# Editing a nanobody against arsenate reductase

Our starting design is a nanobody modelled against a bacterial arsenate reductase, with each chain numbered sequentially rather than by an antibody scheme.

The target: MTVKKSPKRKRSARARARRVQFLHKPGCTTCTKARDFMERRGYQLQYRDLWKEPLSAAELEKLIGTRDHGEFLNTHSEVYREKKLAENPPTRREAVRMMAKEPGLIRRPLIVAGGRVVLGFDEKGMARLF

The starting nanobody: QVKLEESGGGLVQAGGSLRLSCAASGSTDSIDIMGWFRQAPGKEREFVADIMLLLPSTYYADSVKGRFTIYRDNYKNTVYLQMNSLKPEDTAVYYCNAVNMETLTEYWGQGTQVTVSS

The predicted pose of the binder on its target:
Amino acid sequence: MTVKKSPKRKRSARARARRVQFLHKPGCTTCTKARDFMERRGYQLQYRDLWKEPLSAAELEKLIGTRDHGEFLNTHSEVYREKKLAENPPTRREAVRMMAKEPGLIRRPLIVAGGRVVLGFDEKGMARLF
Amino acid sequence: QVKLEESGGGLVQAGGSLRLSCAASGSTDSIDIMGWFRQAPGKEREFVADIMLLLPSTYYADSVKGRFTIYRDNYKNTVYLQMNSLKPEDTAVYYCNAVNMETLTEYWGQGTQVTVSS
Repeated sequence: MTVKKSPKRKRSARARARRVQFLHKPGCTTCTKARDFMERRGYQLQYRDLWKEPLSAAELEKLIGTRDHGEFLNTHSEVYREKKLAENPPTRREAVRMMAKEPGLIRRPLIVAGGRVVLGFDEKGMARLF
Repeated sequence: QVKLEESGGGLVQAGGSLRLSCAASGSTDSIDIMGWFRQAPGKEREFVADIMLLLPSTYYADSVKGRFTIYRDNYKNTVYLQMNSLKPEDTAVYYCNAVNMETLTEYWGQGTQVTVSS
């Protein structure tokens, strides 16, 4: 590694927009693929381990915003299956409460860039952040 | 169109404190980042601090870490800069800045003077 300082342009609007929050489970294959994709595009990832620092209900409400809360649910999770959420779709309030308790129910990675959110490995969504 | 209105500047002795405010109005749904820059006489404008608005995340210039705190009002598009342990080197015009990350459009306030006397 050569001696490199922060780029002179890291305070420009473009440089500031490259700083994103990357909410993940370390070691998750989907998260690793998304990380690699984002790093190749020059994003600076601020990692948040969803198991060590879970999202609060208030944080989840902000992230969901006007979006469909169902888009945030990890339909492949054991919790989703155990609670039969395909047959009994939760209300927004119920979904937020469950996701705050069970990080595995949240689609991952959850990528937050300014006002935009990308859920899971979404190549088109990640490409449009920049 | 976004308008930024700054307040809270003034004269203070070294070691003192000030709180700057920046209220955003207009098409504020498009604003993703708000923050502060400053410009001292004869120097280039420099970054001070900013905050991401959706899921709050703050970033500070090294020269102000531990002394300045940026935060927002949850119900308003208003950001505050709490400036503690002020030094004469902090004397500058402080500018509020807002960014639409989708278009990379920047908005700037008129600036507010902060003068720290020794």

Nothing here is measured in a lab: every structure and every outcome is computed.

The nanobody sits against an arginine-bearing helix and the strands beside it. Target R16 is surrounded by binder I33, F37, D50, N97 and E106, with D50 and E106 forming salt bridges. In CDR2, D50, M52 and Y59 meet target R19, while L54 and L55 reach toward target K62 and L63. From CDR3, M101 and L104 lie along the arginine-bearing helix.

## Round 1: S57E/E102G

S57E/E102G makes predicted binding about the same. In CDR2, serine 57 rests against target Q21 and hydrogen-bonds to Q46, whereas glutamate only grazes Q21. In CDR3, position 102 trades a faint touch on target R116 for one on F130. The pair seems tolerated, but we keep the starting design.

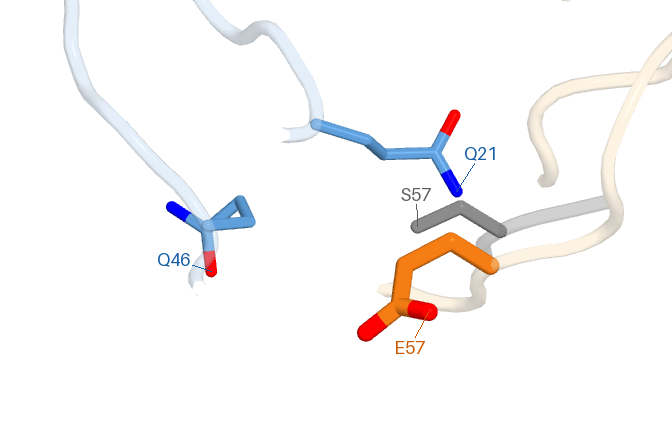
S57E near target Q21 and Q46, with the old side chain gray, the new one orange and target residues blue. Here and below, any dashes link polar atoms that lie close in one sampled model; the text follows the consensus of the predictions, so the two can differ.

## Round 2: M52Q/P56D

Predicted binding improves after M52Q/P56D. In CDR2, methionine 52 simply leans on target R19, while glutamine hydrogen-bonds to the R19 backbone and to Q21. Aspartate 56, like the proline before it, only brushes target K62. Binder S57 gains a hydrogen bond to Q21, though D32 and L54 lose some contact.

An amide suits the polar edge of a strand, so Q52 is a plausible cause, but the edits come together. We carry both forward.

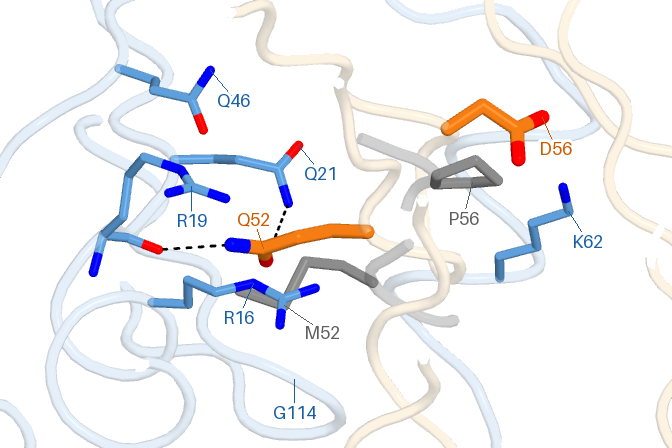
M52Q/P56D with target R16, R19, Q21, Q46, K62 and G114.

## Round 3: S30T

Carrying S30T, the nanobody is predicted to bind like the best design so far. Neither serine nor threonine at this CDR1 position keeps contact with the target, so the extra methyl presumably has nothing to work on. S30 stays.

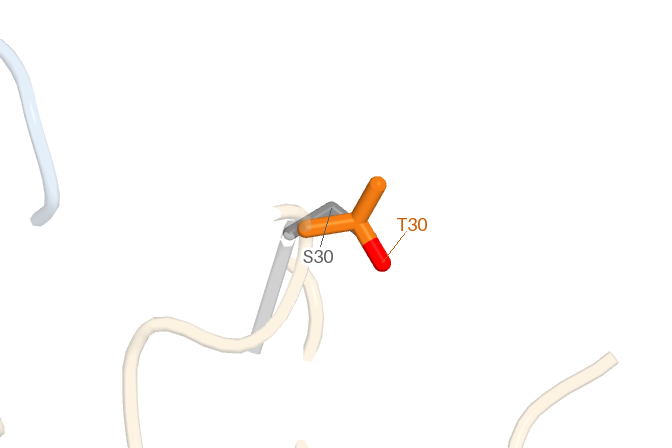
S30T, with no target residue close enough to draw.

## Round 4: Y59L/L104M

The Y59L/L104M variant shows reduced binding in the model. Leucine 59 still lies against target R19, and methionine 104 adds target A17 to the leucine's A13 and R14. Elsewhere, binder S57 loses its hydrogen bond to Q21, and binder E102 loses a salt bridge to R116.

An aromatic face may suit arginine better than leucine does, but we cannot separate these edits. We keep neither.

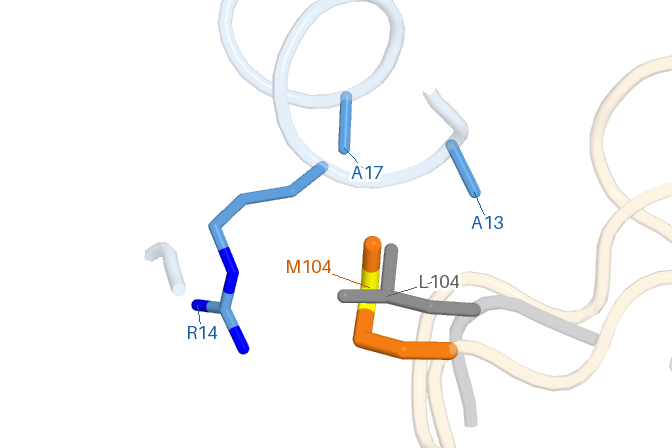
L104M beside target A13, R14 and A17.

## Round 5: L54I

The L54I variant's predicted affinity is maintained. Leucine at this CDR2 position rests on target K62, and isoleucine settles against L63 and V112 instead. Binder S57 switches its hydrogen bond from Q21 to Q46. This largely nonpolar patch appears to accept either shape, and we stay with leucine.

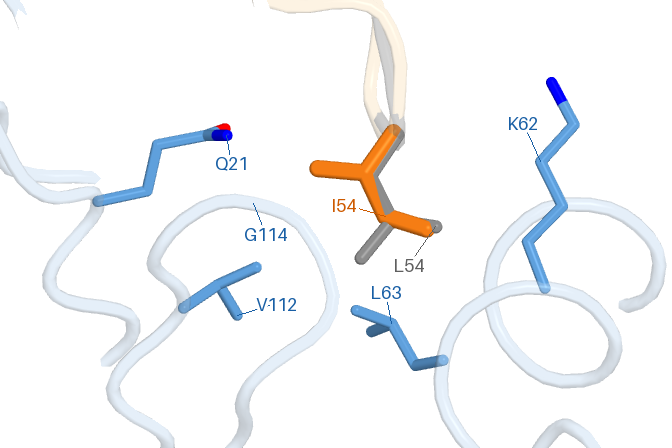
L54I among target Q21, K62, L63, V112 and G114.

## Round 6: L54D

Relative to the best design so far, L54D makes a far poorer predicted binder. The variant has no reliable placement on the target, so there are no new contacts to read. Aspartate might seem a natural partner for target K62, but both leucine and isoleucine offer nonpolar surface here. Pushing a charge toward target L63 and V112 is probably costly, and we drop the edit.

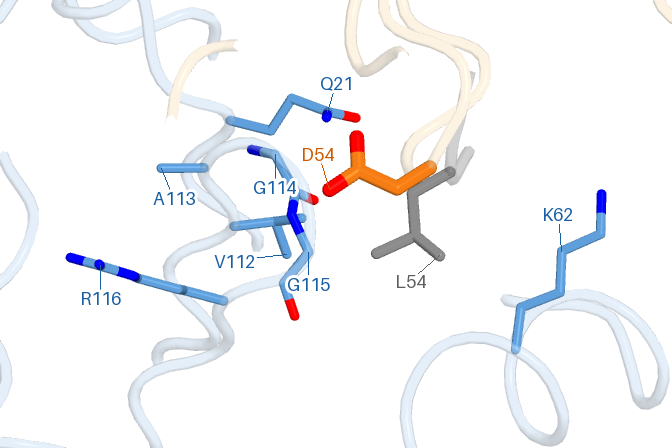
L54D laid onto the earlier pose, with target Q21, K62 and V112 through R116.

## Round 7: S57K

S57K makes predicted binding much weaker. Serine fits against target Q21 and hydrogen-bonds to it, while the lysine variant finds no convincing pose. Glutamate was tolerated here in round 1, in a different background, so length alone is an unlikely explanation. Positive charge against an arginine-rich surface is a likelier one. We keep serine.

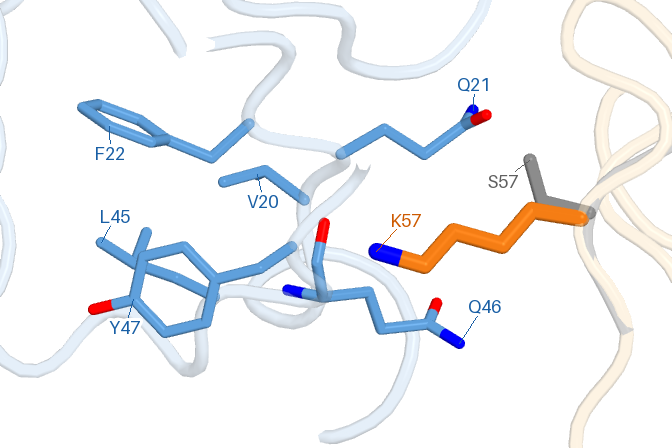
S57K laid onto the earlier pose, with target V20, Q21, F22, L45, Q46 and Y47.

## Round 8: Y59F/L104N

Predicted binding falls after Y59F/L104N. Phenylalanine 59 keeps target R19 and adds V20 and Q46, but asparagine 104 lets go of target A13 and R14. The pose shifts, and binder I33, M101 and E102 lose contacts.

A short polar side chain may be a poor cover for that helix, though the missing tyrosine hydroxyl could also matter. Neither edit is kept.

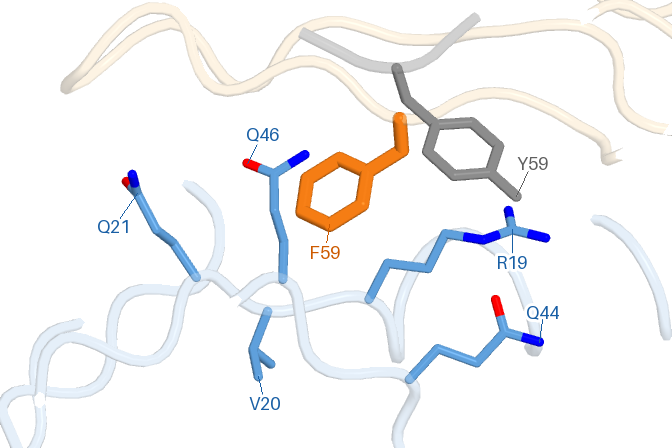
Y59F with target R19, V20, Q21, Q44 and Q46.

## Round 9: S57R

Carrying S57R, the nanobody is predicted to bind far worse than the best design so far. As with lysine, serine's contact with target Q21 gives way to a complex that cannot be placed with confidence. This strengthens the inference that position 57 rejects a long, positive side chain. Serine stays.

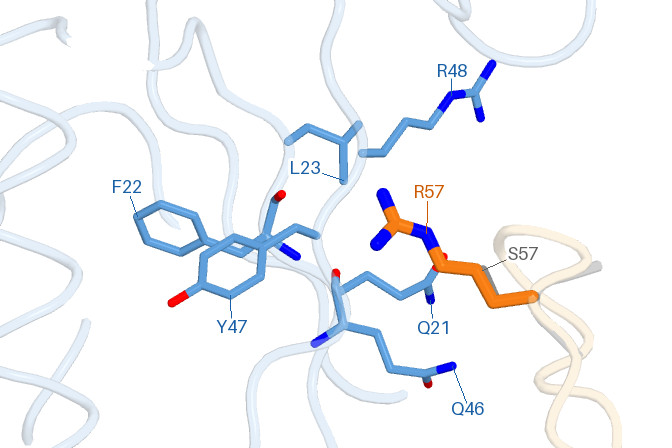
S57R laid onto the earlier pose, with target Q21, F22, L23, Q46, Y47 and R48.

## Round 10: D56S

The D56S variant shows essentially unchanged predicted binding. Aspartate only skims target K62, and serine makes no lasting contact. The negative charge therefore seems to contribute little, which points toward Q52 in round 2, although losing the proline could also have helped. We retain D56.

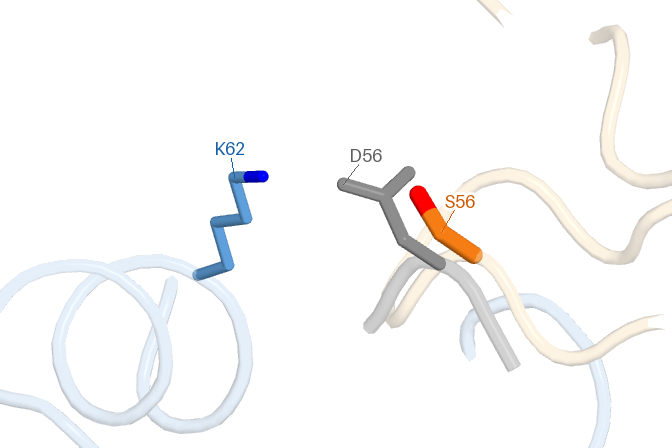
D56S near target K62.

## Round 11: L104F

The L104F variant's computed affinity holds steady. Phenylalanine keeps the leucine's contacts with target A13 and R14 and extends to A17 and F130, while binder D32 regains a hydrogen bond to the G115 backbone. The site evidently has room for a ring, but the contacts do not explain why the extra coverage earns nothing. L104 remains.

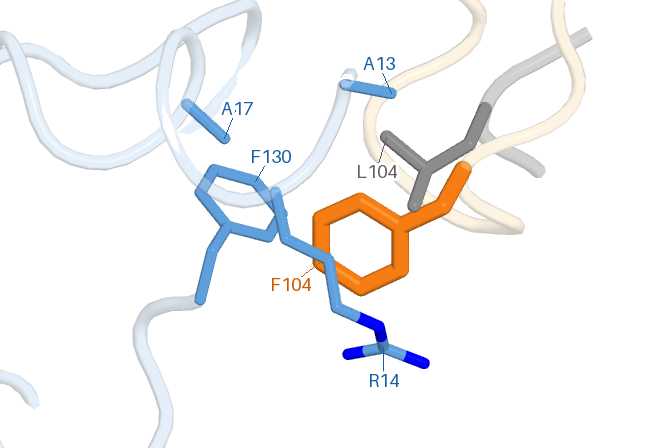
L104F with target A13, R14, A17 and F130.

## Round 12: Q52H/N97D

Against the best design so far, Q52H/N97D gives a much poorer binder in the prediction. Histidine 52 loses glutamine's hydrogen bonds to the target's R19 backbone and Q21, leaving only glancing contacts. In CDR3, aspartate 97 turns a hydrogen bond with target R16 into a salt bridge.

That sounds attractive, but binder D50 and E106 already pair with R16, so another acid may crowd the site with charge. Either edit could be responsible, and we discard both.

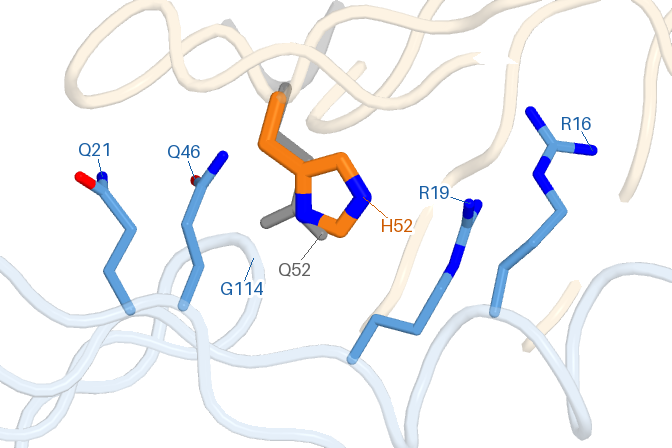
Q52H with target R16, R19, Q21, Q46 and G114.

## Round 13: G35N/Y59F

G35N/Y59F makes modelled binding weaker. Glycine 35 in CDR1 lies just within reach of target R16, and asparagine makes no steady contact. Phenylalanine 59 still meets target R19. However, binder I33 loses its contact with R16, and D50 loses its salt bridge there.

A side chain at 35 may disturb the space around that arginine. Still, every variant lacking Y59 has fared worse, always with a second edit, so the cause stays open. We keep G35 and Y59.

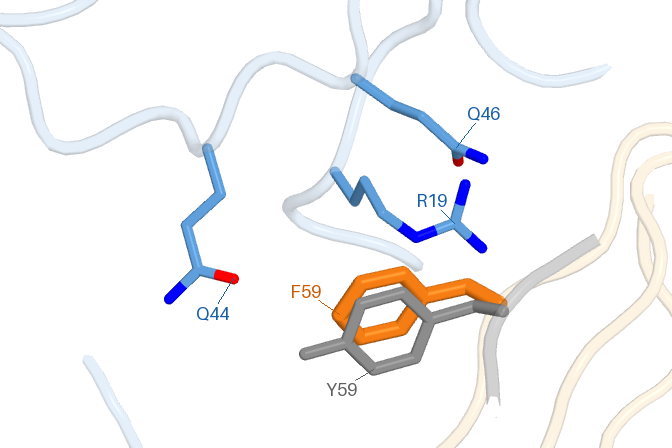
Y59F with target R19, Q44 and Q46.

## Round 14: V99L

Predicted binding is better after V99L. Valine in CDR3 only brushes target A13 and R16, while the longer leucine presses against R16. Arginine has a hydrocarbon stem as well as a charged tip, and covering it plausibly complements the salt bridges. The gain comes despite binder S57 losing its hydrogen bond to Q21, and D50 and M101 losing some packing. We carry L99 forward.

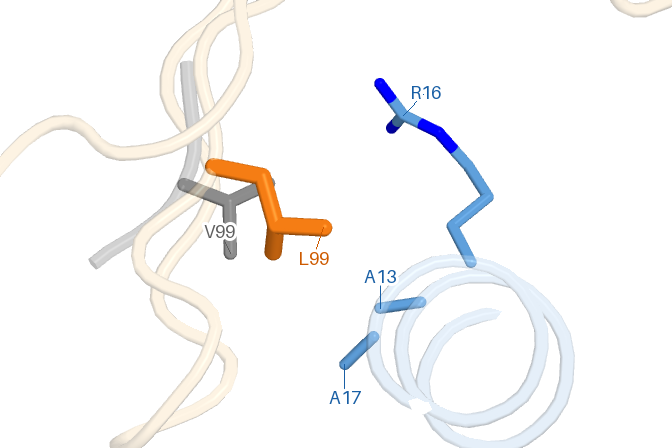
V99L beside target A13, R16 and A17.

## Round 15: L54E/E106K

Carrying L54E/E106K, the nanobody is expected to bind far worse than the best design so far. No trustworthy pose emerges. Glutamate 54 puts an acid in place of the leucine on target K62, echoing round 6. Lysine 106 replaces a CDR3 salt-bridge partner of target R16 with a like charge. Either could be enough, and neither is kept.

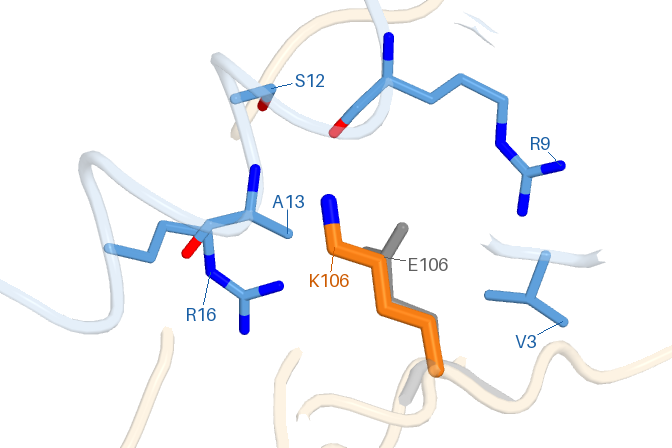
E106K laid onto the earlier pose, with target V3, R9, S12, A13 and R16.

## Round 16: D56Y

The D56Y variant shows about the same modelled binding. Tyrosine, like aspartate, makes only passing contact with target K62, and nearby contacts reshuffle without net benefit. With acidic, small and aromatic residues all comparable, position 56 looks peripheral. D56 stays.

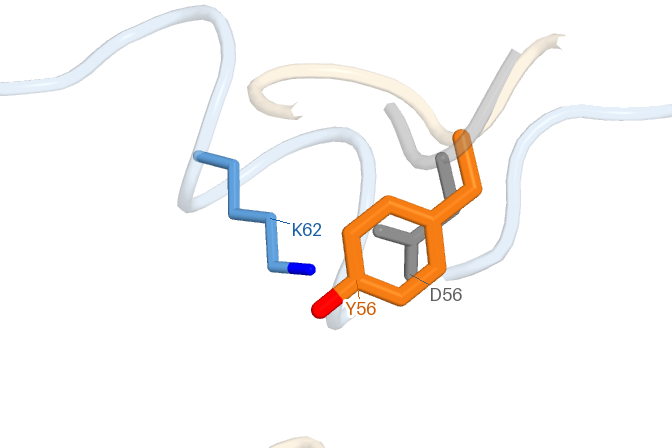
D56Y near target K62.

## Round 17: I33A/M101F

The I33A/M101F variant's predicted affinity increases. In CDR1, position 33 only grazes target R16 before and after. In CDR3, phenylalanine 101 keeps methionine's contacts with target A17 and A113 and adds G114 and F130. Binder E102 gains a salt bridge to R116 and contact with F130. Binder S57 recovers its hydrogen bond to Q21 as Q52 loses its own.

A broad ring plausibly suits this nonpolar patch, though we have not separated its effect from that of I33A. We keep both.

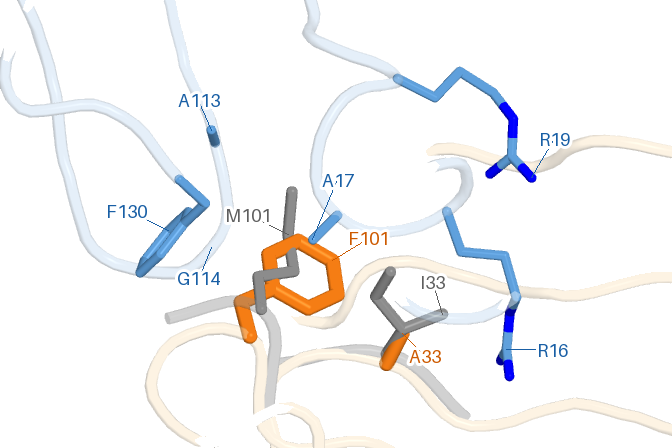
I33A/M101F with target R16, A17, R19, A113, G114 and F130.

## The resulting design

The best design overall carries I33A/M52Q/P56D/V99L/M101F. It is predicted to bind far better than the start, with a confidently modelled interface.

Its sequence: QVKLEESGGGLVQAGGSLRLSCAASGSTDSIDAMGWFRQAPGKEREFVADIQLLLDSTYYADSVKGRFTIYRDNYKNTVYLQMNSLKPEDTAVYYCNALNFETLTEYWGQGTQVTVSS

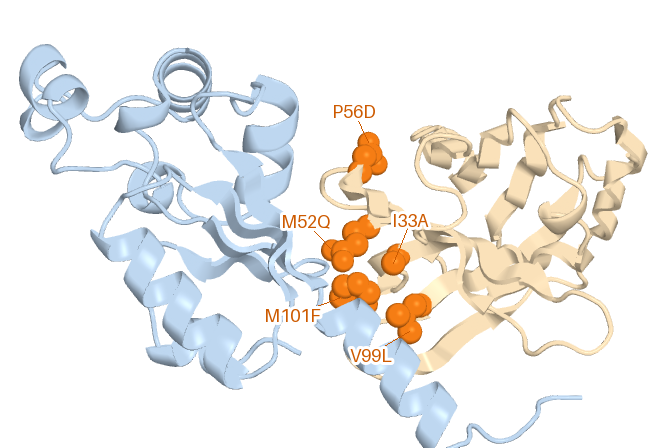
The final complex, with the target pale blue, the binder pale orange and side chains that differ from the start as orange spheres.

## What this target wants

The predictions favor surrounding target R16 with mixed chemistry: acids at binder 50 and 106, an amide at 97, and leucine at 99 for nonpolar cover. Along the target's strands, they favor glutamine at binder 52 to hydrogen-bond to the R19 backbone, tyrosine at 59 against its side chain, and serine at 57 beside Q21.

The flanks call for hydrophobic side chains. The favored designs put leucine or isoleucine at binder 54 and leucine at 55 near target K62 and L63, phenylalanine at 101 toward A113 and F130, and leucine or phenylalanine at 104 on the helix. Binder positions 30 and 56 appear permissive.

The clearest things to avoid are an acid at binder 54 and lysine or arginine at 57. On the evidence of paired edits only, the predictions also discourage reversing the charge at 106, histidine at 52, aspartate at 97, asparagine at 35 or 104, and replacing Y59.